Student: What surface of the target does this binder cover?

Tutor: It covers several strands and neighbouring loops, with both hydrophobic and charged side chains, on an Actinomycetes enzyme of the catechol 2,3-dioxygenase-like lactoylglutathione lyase family. All structures and binding outcomes here are computed, not measured.

Student: The target sequence is: MSLRLSSCALAVDDLEQALAFYRDVLGFEVNDNAASLEAPAVAPPRQPDMRIFLVPRPADPSAERRTVADDLVHRLVFATDDCDAVFERLEAAGTEVMQEPIDRPGIRDCAFLDPSGNLLRFTQATGEGKAR

The starting binder, a nanobody, is: DVQLQASGGGSVQAGGSLRLSCVASQNIFRRAVSGWYRQVPGSQRERVALIHEDEEFYAGSVEGRFTISRDNAKNSIYLQMNNLKPEDSAVYYCRAKLGPEYWGQGTQVTVSS

Co-folded model of the target and the binder:
Amino acid sequence: MSLRLSSCALAVDDLEQALAFYRDVLGFEVNDNAASLEAPAVAPPRQPDMRIFLVPRPADPSAERRTVADDLVHRLVFATDDCDAVFERLEAAGTEVMQEPIDRPGIRDCAFLDPSGNLLRFTQATGEGKAR
Amino acid sequence: DVQLQASGGGSVQAGGSLRLSCVASQNIFRRAVSGWYRQVPGSQRERVALIHEDEEFYAGSVEGRFTISRDNAKNSIYLQMNNLKPEDSAVYYCRAKLGPEYWGQGTQVTVSS
């Protein structure tokens, strides 16, 4: 069986702010082939065929926006070969820190929030351990 | 406009326990990045424990000893601090961020050897 994730949708509060973060802080590419969703998509540089659609939340939090926001992804986990370098870059850009780099069995990871409150975790494999 | 009130600090011997509480004037902790920071005079505030949605985050120095929790019905978050060490002595502040950032007043925790 050969499966590849091709796209997901990430809820954002402000599209231009989110684009600036993913493009300029994380170095992601912007992809306009998302006309069917009417939102831009971003992708990590080494996964250019990935489509992470940035979907603005509705203004009224009591309406169906709450239901849509609850159904979108709101956390992402990225593999990196240098967790400390990622941490230093995001911290220097003023990104909200959730967890400094910590060694765990077989991994070293850190965590941030994007400007819209989505959780971003960055995981570096460090040996023959199980991810936890 | 949102007000946070922290309580539960005090003096305790090393190895003891304390439970901090933070009550919000509005239902903010359900959606906010919420948690506890601490500060020793002359230093910057240090992240202690955060809660965001279903996930808890701890500083390495407190992991396994401290537990953060949230009670949305009471507009409250808590910090259960077990096996306290003198190094845990600090003023503890609760924080909630949902766009704007809100801080409670500090509550002193003092751990004697």

Tutor: Numbering runs sequentially along each chain, and mutations are always in the binder.

Student: L50 rests against target M98 and E53 against target H74. D54 grazes target R75, while E55 forms salt bridges with target R75 and R121. Is the binder worse after L50Y/E53Q/D54V/E55Q?

Tutor: Yes, it is predicted to bind far worse. No reliable pose emerges. Removing acids beside the target's arginines may contribute, but the mutations cannot be separated.

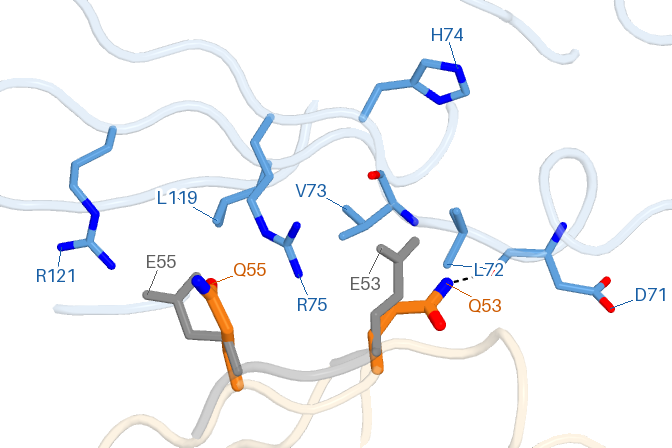
E55Q and E53Q near target H74, R75 and R121, with old side chains gray, new ones orange and target residues blue. In every panel, a dashed line is a polar contact in that particular model; only those that persist from model to model count as bonds in the text.

Student: H52 touches target L113 and hydrogen-bonds to the target's G117 backbone, and Y58 brushes target I102. What is the net effect of H52N/E53Y/D54Y/Y58D?

Tutor: A net loss in predicted binding. Its placement is uncertain, though the smaller asparagine may fail to replace histidine's contacts.

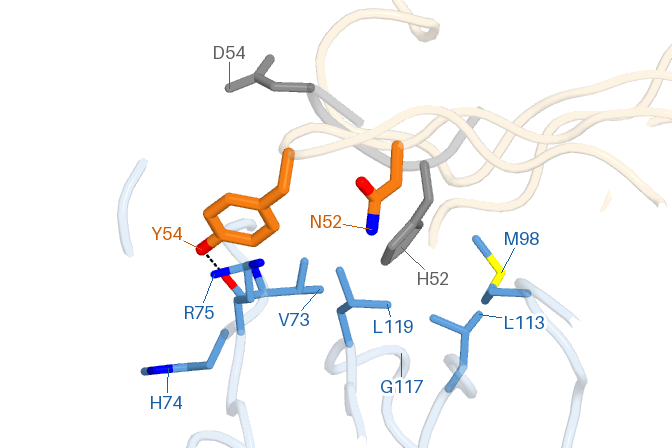
D54Y and H52N near target R75, L113 and G117.

Student: V33 meets target M98 and L113, and F57 meets target M98 and L119. Does V33Y/H52S/F57L bind more or less avidly?

Tutor: Far less avidly, the prediction suggests, and without a dependable pose. Resizing these side chains together probably spoils the fit around target M98.

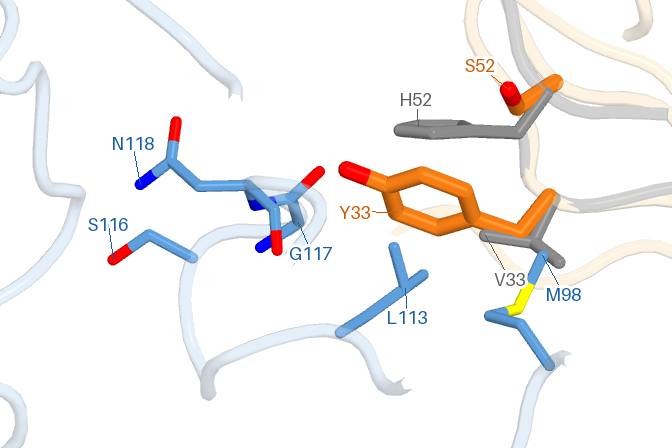
V33Y and H52S, overlaid on the earlier pose, near target M98, L113 and G117.

Student: R30 lies near the similarly charged target R66, and R95 pairs with target E96. Does R30N/L50V/F57K/R95I hurt or help?

Tutor: It hurts predicted binding greatly. The geometry is unresolved, but plausible costs are a lost salt bridge and a lysine on hydrophobic surface.

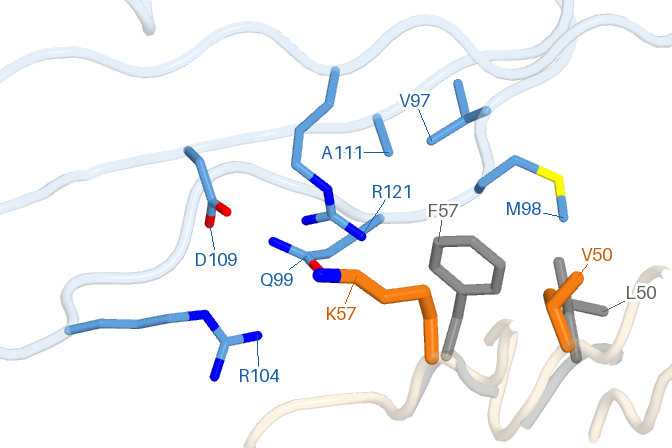
F57K and L50V, overlaid on the earlier pose, near target V97, M98 and A111.

Student: V33E/E53L/F57W alters contacts with target M98, H74 and their neighbours. Does it retain less affinity?

Tutor: Yes, far less is predicted, with no settled pose. Glutamate may be costly to bury, and tryptophan may be too bulky.

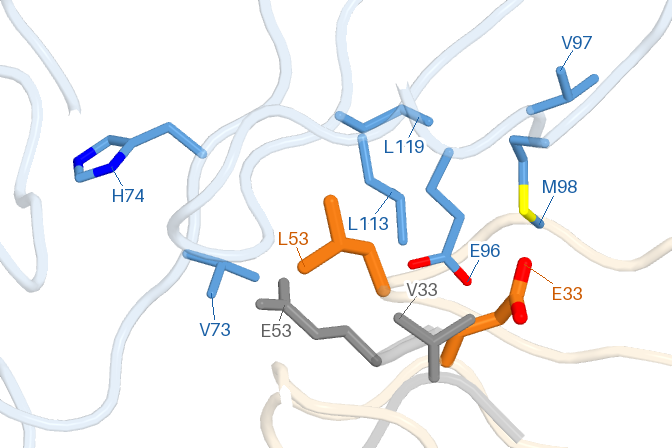
V33E and E53L near target H74, M98 and L113.

Student: Unlike F57, R31 has no steady partner on the target. Is the binder worse after R30G/R31K/F57R?

Tutor: Yes, computed binding is far worse. The binder cannot be placed reliably, perhaps because arginine suits the phenylalanine's hydrophobic site poorly.

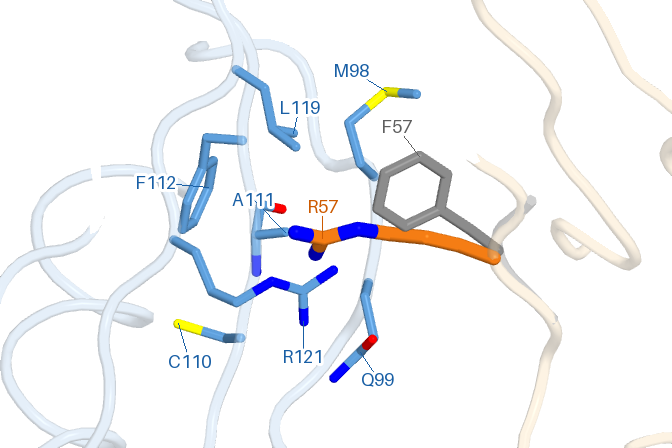
F57R, overlaid on the earlier pose, near target M98, A111 and L119.

Student: What is the net effect of R31K alone, at that partnerless position?

Tutor: A net gain in predicted binding, so this mutant becomes the working design. Lysine finds no steady partner either, and the contacts do not explain the gain. It does suggest that the previous loss comes from R30G, F57R or both.

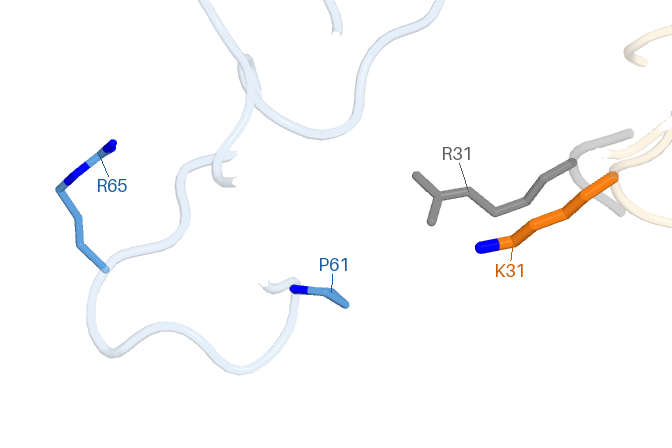
R31K with target P61 and R65.

Student: E55 pairs with the target's arginines, F57 now also touches target A111, and K97 pairs with target E96. Does E55Y/F57R/K97R bind more or less avidly?

Tutor: Much less avidly, by prediction. No trustworthy pose remains, and losing both an acid and the phenylalanine's packing is a likely cause.

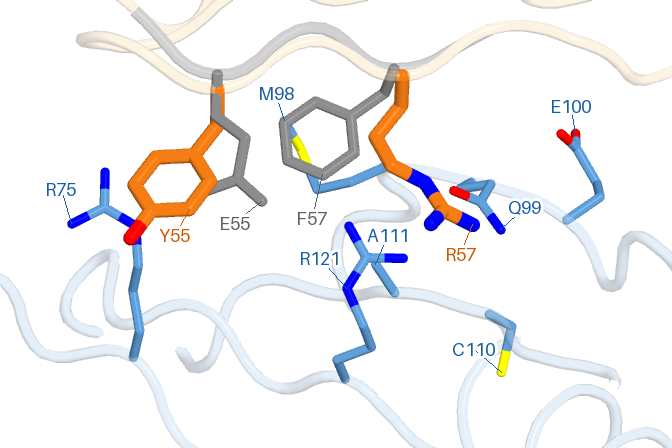
E55Y and F57R, overlaid on the earlier pose, near target R75, M98 and R121.

Student: L50 and F57 both contact target M98, while A59 skims target I102. Does L50I/F57V/A59G hurt or help?

Tutor: It hurts badly in the model, leaving the pose uncertain. Valine is hydrophobic but may be too short to replace the ring, and glycine could loosen the backbone.

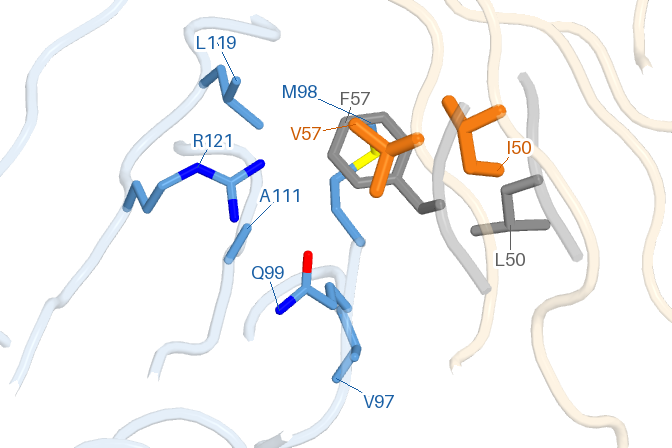
F57V and L50I near target M98, A111 and L119.

Student: In the working design, E53 only grazes target V73 and R75. Does E53R retain less affinity?

Tutor: No, predicted affinity is about the same, and the mutant is not kept. The arginine lies against target H74, and binder V33 gains contact with target L113. Repulsion from the target's own R57 may offset these gains.

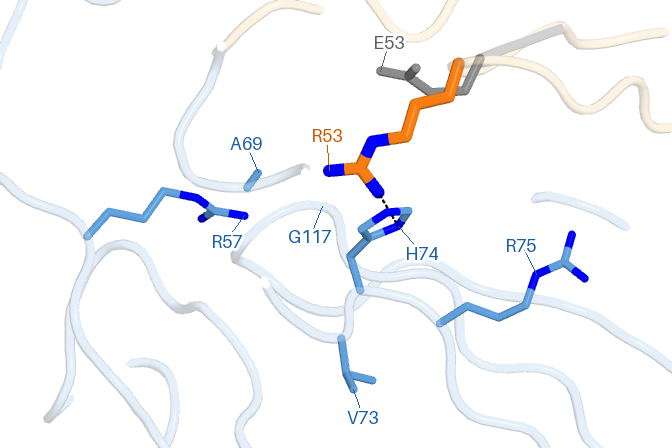
E53R near target R57, V73 and H74.

Student: K31 has no steady contact, H52 touches target L113, and E53 still makes only light contact. Is the binder worse after K31R/H52Y/E53R?

Tutor: No, it is predicted to bind better and becomes the working design. Y52 spreads over target V73, M98 and L113 and hydrogen-bonds to the G117 backbone. R53 bonds to the target's D71 backbone, while the restored R31 sits near the positive target R66. Tyrosine's broader packing is an attractive explanation, although this mutant does not isolate it.

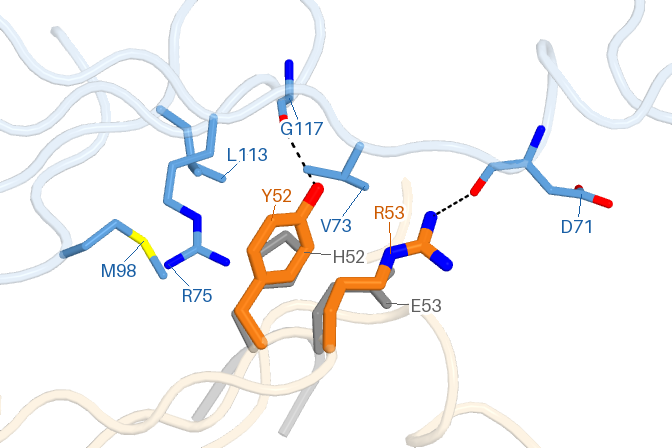
H52Y and E53R near target D71, V73, M98, L113 and G117.

Student: R30 now lacks a steady partner. L50 touches target M98, D54 grazes target R75, and E55 pairs with target R75 and R121. What is the net effect of R30E/L50V/D54G/E55D?

Tutor: A net gain in modelled binding, and all four enter the working design. V50 still touches target M98. D55 keeps the salt bridge to target R75, loses the one to R121 and meets target L119. E30 and G54 have no steady contacts.

Elsewhere, Y52 reaches target L119 and framework residue R47 settles against target E100. Smaller side chains may let the binder sit more snugly, but no single mutation can take the credit.

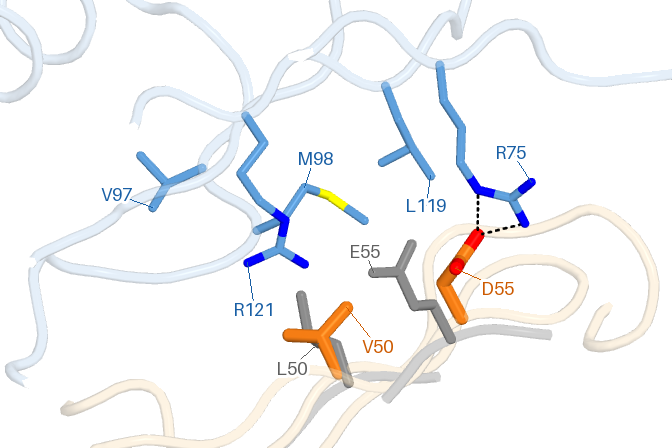
E55D and L50V near target R75, M98, L119 and R121.

Student: R53 bonds to the target's D71 backbone and touches its V73. Y58 brushes target Q99 and I102, and R95 pairs with target E96. Does R53H/Y58N/R95P bind more or less avidly?

Tutor: Less avidly, according to the prediction. H53 keeps only the contact with target V73, N58 remains peripheral, and P95 has no steady partner. The newly gained packing by R47 and Y52 also disappears. The missing hydrogen bond and salt bridge could both matter.

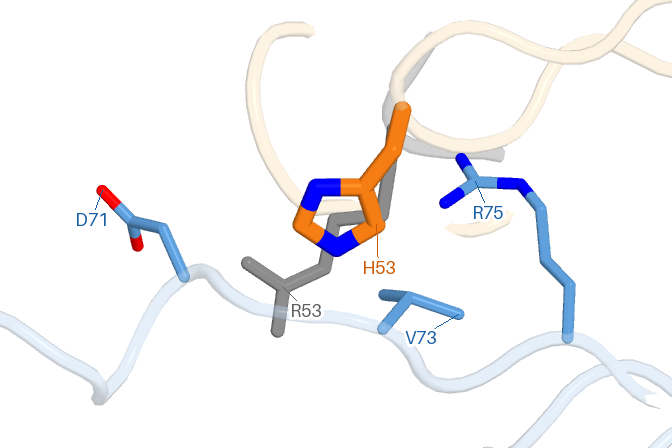
R53H near target D71, V73 and R75.

Student: D55 contacts target R75 and L119, F57 covers target M98, Q99, A111 and L119, and K97 pairs with target E96. Does D55E/F57T/K97R hurt or help?

Tutor: It hurts predicted binding. E55 and R97 preserve the salt bridges. T57 touches target M98 and Q99 and adds a hydrogen bond to the M98 backbone, but misses A111 and L119. Binder V33 moves from target M98 to E96, and R47 and Y52 lose some packing. With the charge pairs intact, the missing ring is the likeliest cause.

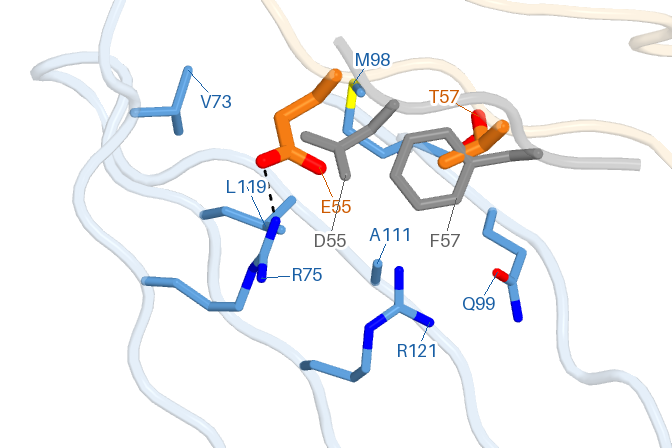
F57T and D55E near target R75, M98, A111 and L119.

Student: Y52 lies across target V73, M98, L113 and L119 and bonds to the G117 backbone. Does Y52E retain less affinity?

Tutor: Yes, it is expected to retain far less, and no convincing pose appears. Glutamate probably brings an uncompensated charge onto the hydrophobic surface that the ring covers.

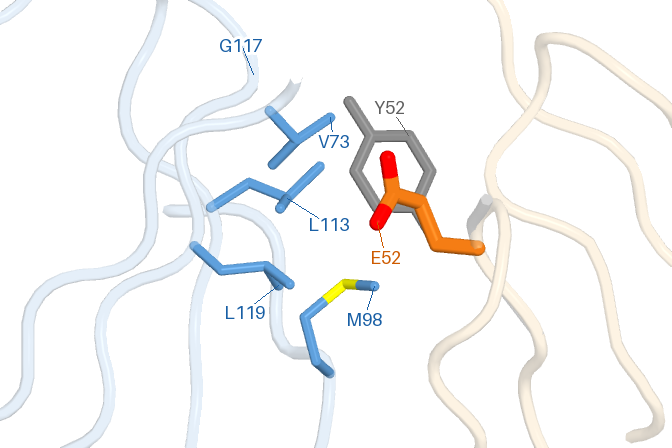
Y52E, overlaid on the earlier pose, near target V73, M98, L113 and L119.

Student: Is the binder worse after Y52S, which replaces that same ring without adding charge?

Tutor: Yes, predicted binding is far worse. Serine makes no steady contact, and the binder shifts. R31 pairs with target D70, R53 meets target H74, and V33 trades target M98 for L113, while R47 loses its packing against target V97 and E100. Since a neutral replacement also fares badly, the ring's bulk and reach seem to matter.

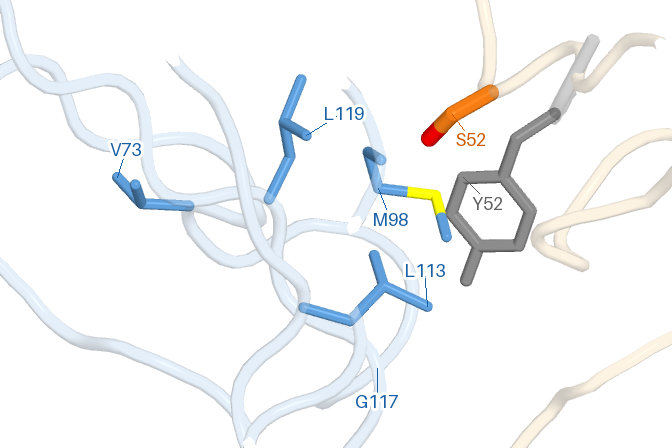
Y52S near target V73, M98, L113 and G117.

Student: What is the net effect of R53Q, given the arginine's contacts with target D71 and V73?

Tutor: A net loss in computed binding. Glutamine still touches target V73 but lacks the backbone bond to D71, and both Y52 and D55 lose target L119. Histidine misses the same bond, suggesting that arginine's reach helps anchor this loop.

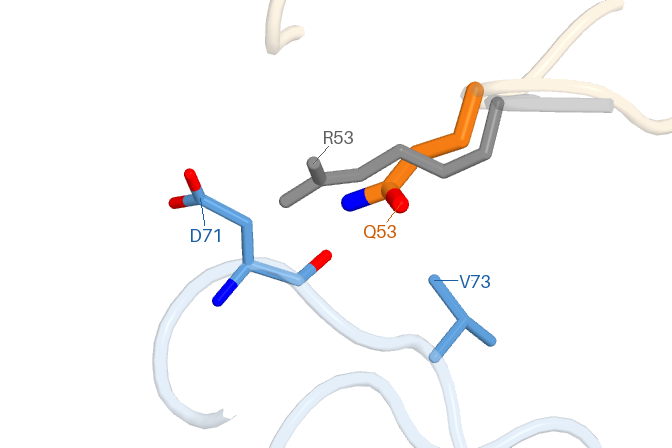
R53Q near target D71 and V73.

Student: V33 touches target M98, Y52 covers the hydrophobic patch, and R53 holds the target's D71 backbone. Does V33R/Y52D/R53S bind more or less avidly?

Tutor: Far less avidly in the model, with no credible pose. That fits the single mutations at 52 and 53, so the effect of V33R itself remains unknown.

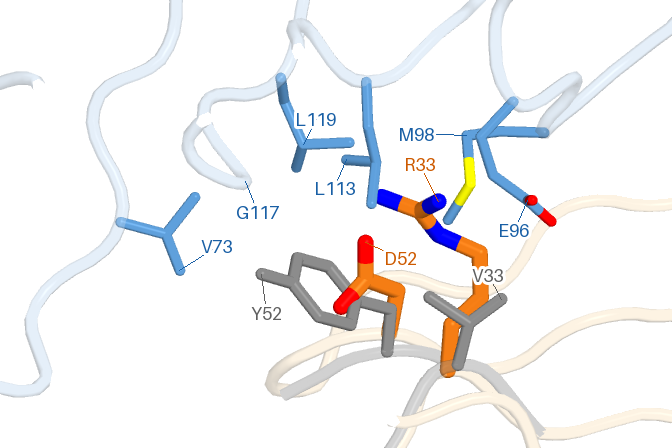
Y52D and V33R, overlaid on the earlier pose, near target E96, M98 and L113.

Student: Which design is best overall?

Tutor: The working design carrying R30E/L50V/H52Y/E53R/D54G/E55D. It is predicted to bind far better than the start, with moderate confidence in its interface.

Its sequence is: DVQLQASGGGSVQAGGSLRLSCVASQNIFERAVSGWYRQVPGSQRERVAVIYRGDEFYAGSVEGRFTISRDNAKNSIYLQMNNLKPEDSAVYYCRAKLGPEYWGQGTQVTVSS

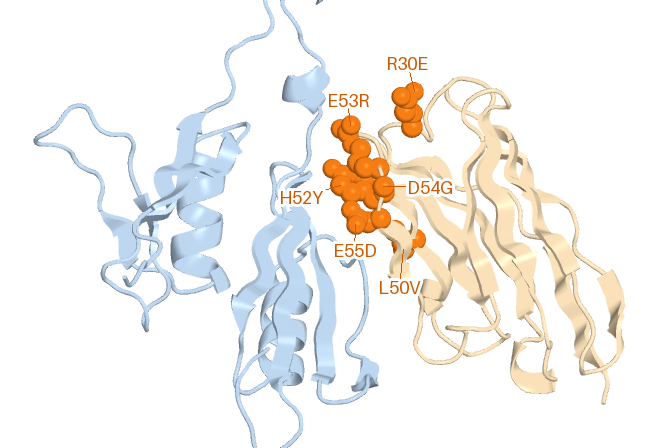
The final complex, with the target pale blue, the binder pale orange and side chains differing from the start as orange spheres.

Student: What does this target want from a binder?

Tutor: The predictions favor tyrosine at binder position 52 and phenylalanine at 57, covering the hydrophobic patch around target M98 and L119, with valines at 33 and 50 alongside. Single mutations support Y52. The case for F57 is less direct, because every replacement comes with other changes.

Around that core, they favor arginine at 53 to reach the target's D71 backbone and an acid at 55 facing target R75. The best design also keeps salt bridges from R47 to target E100, E63 to target R104, and R95 and K97 to target E96, though none is tested alone. The predictions argue against shrinking either aromatic residue, putting charge onto the hydrophobic patch, or shortening R53 once Y52 is in place.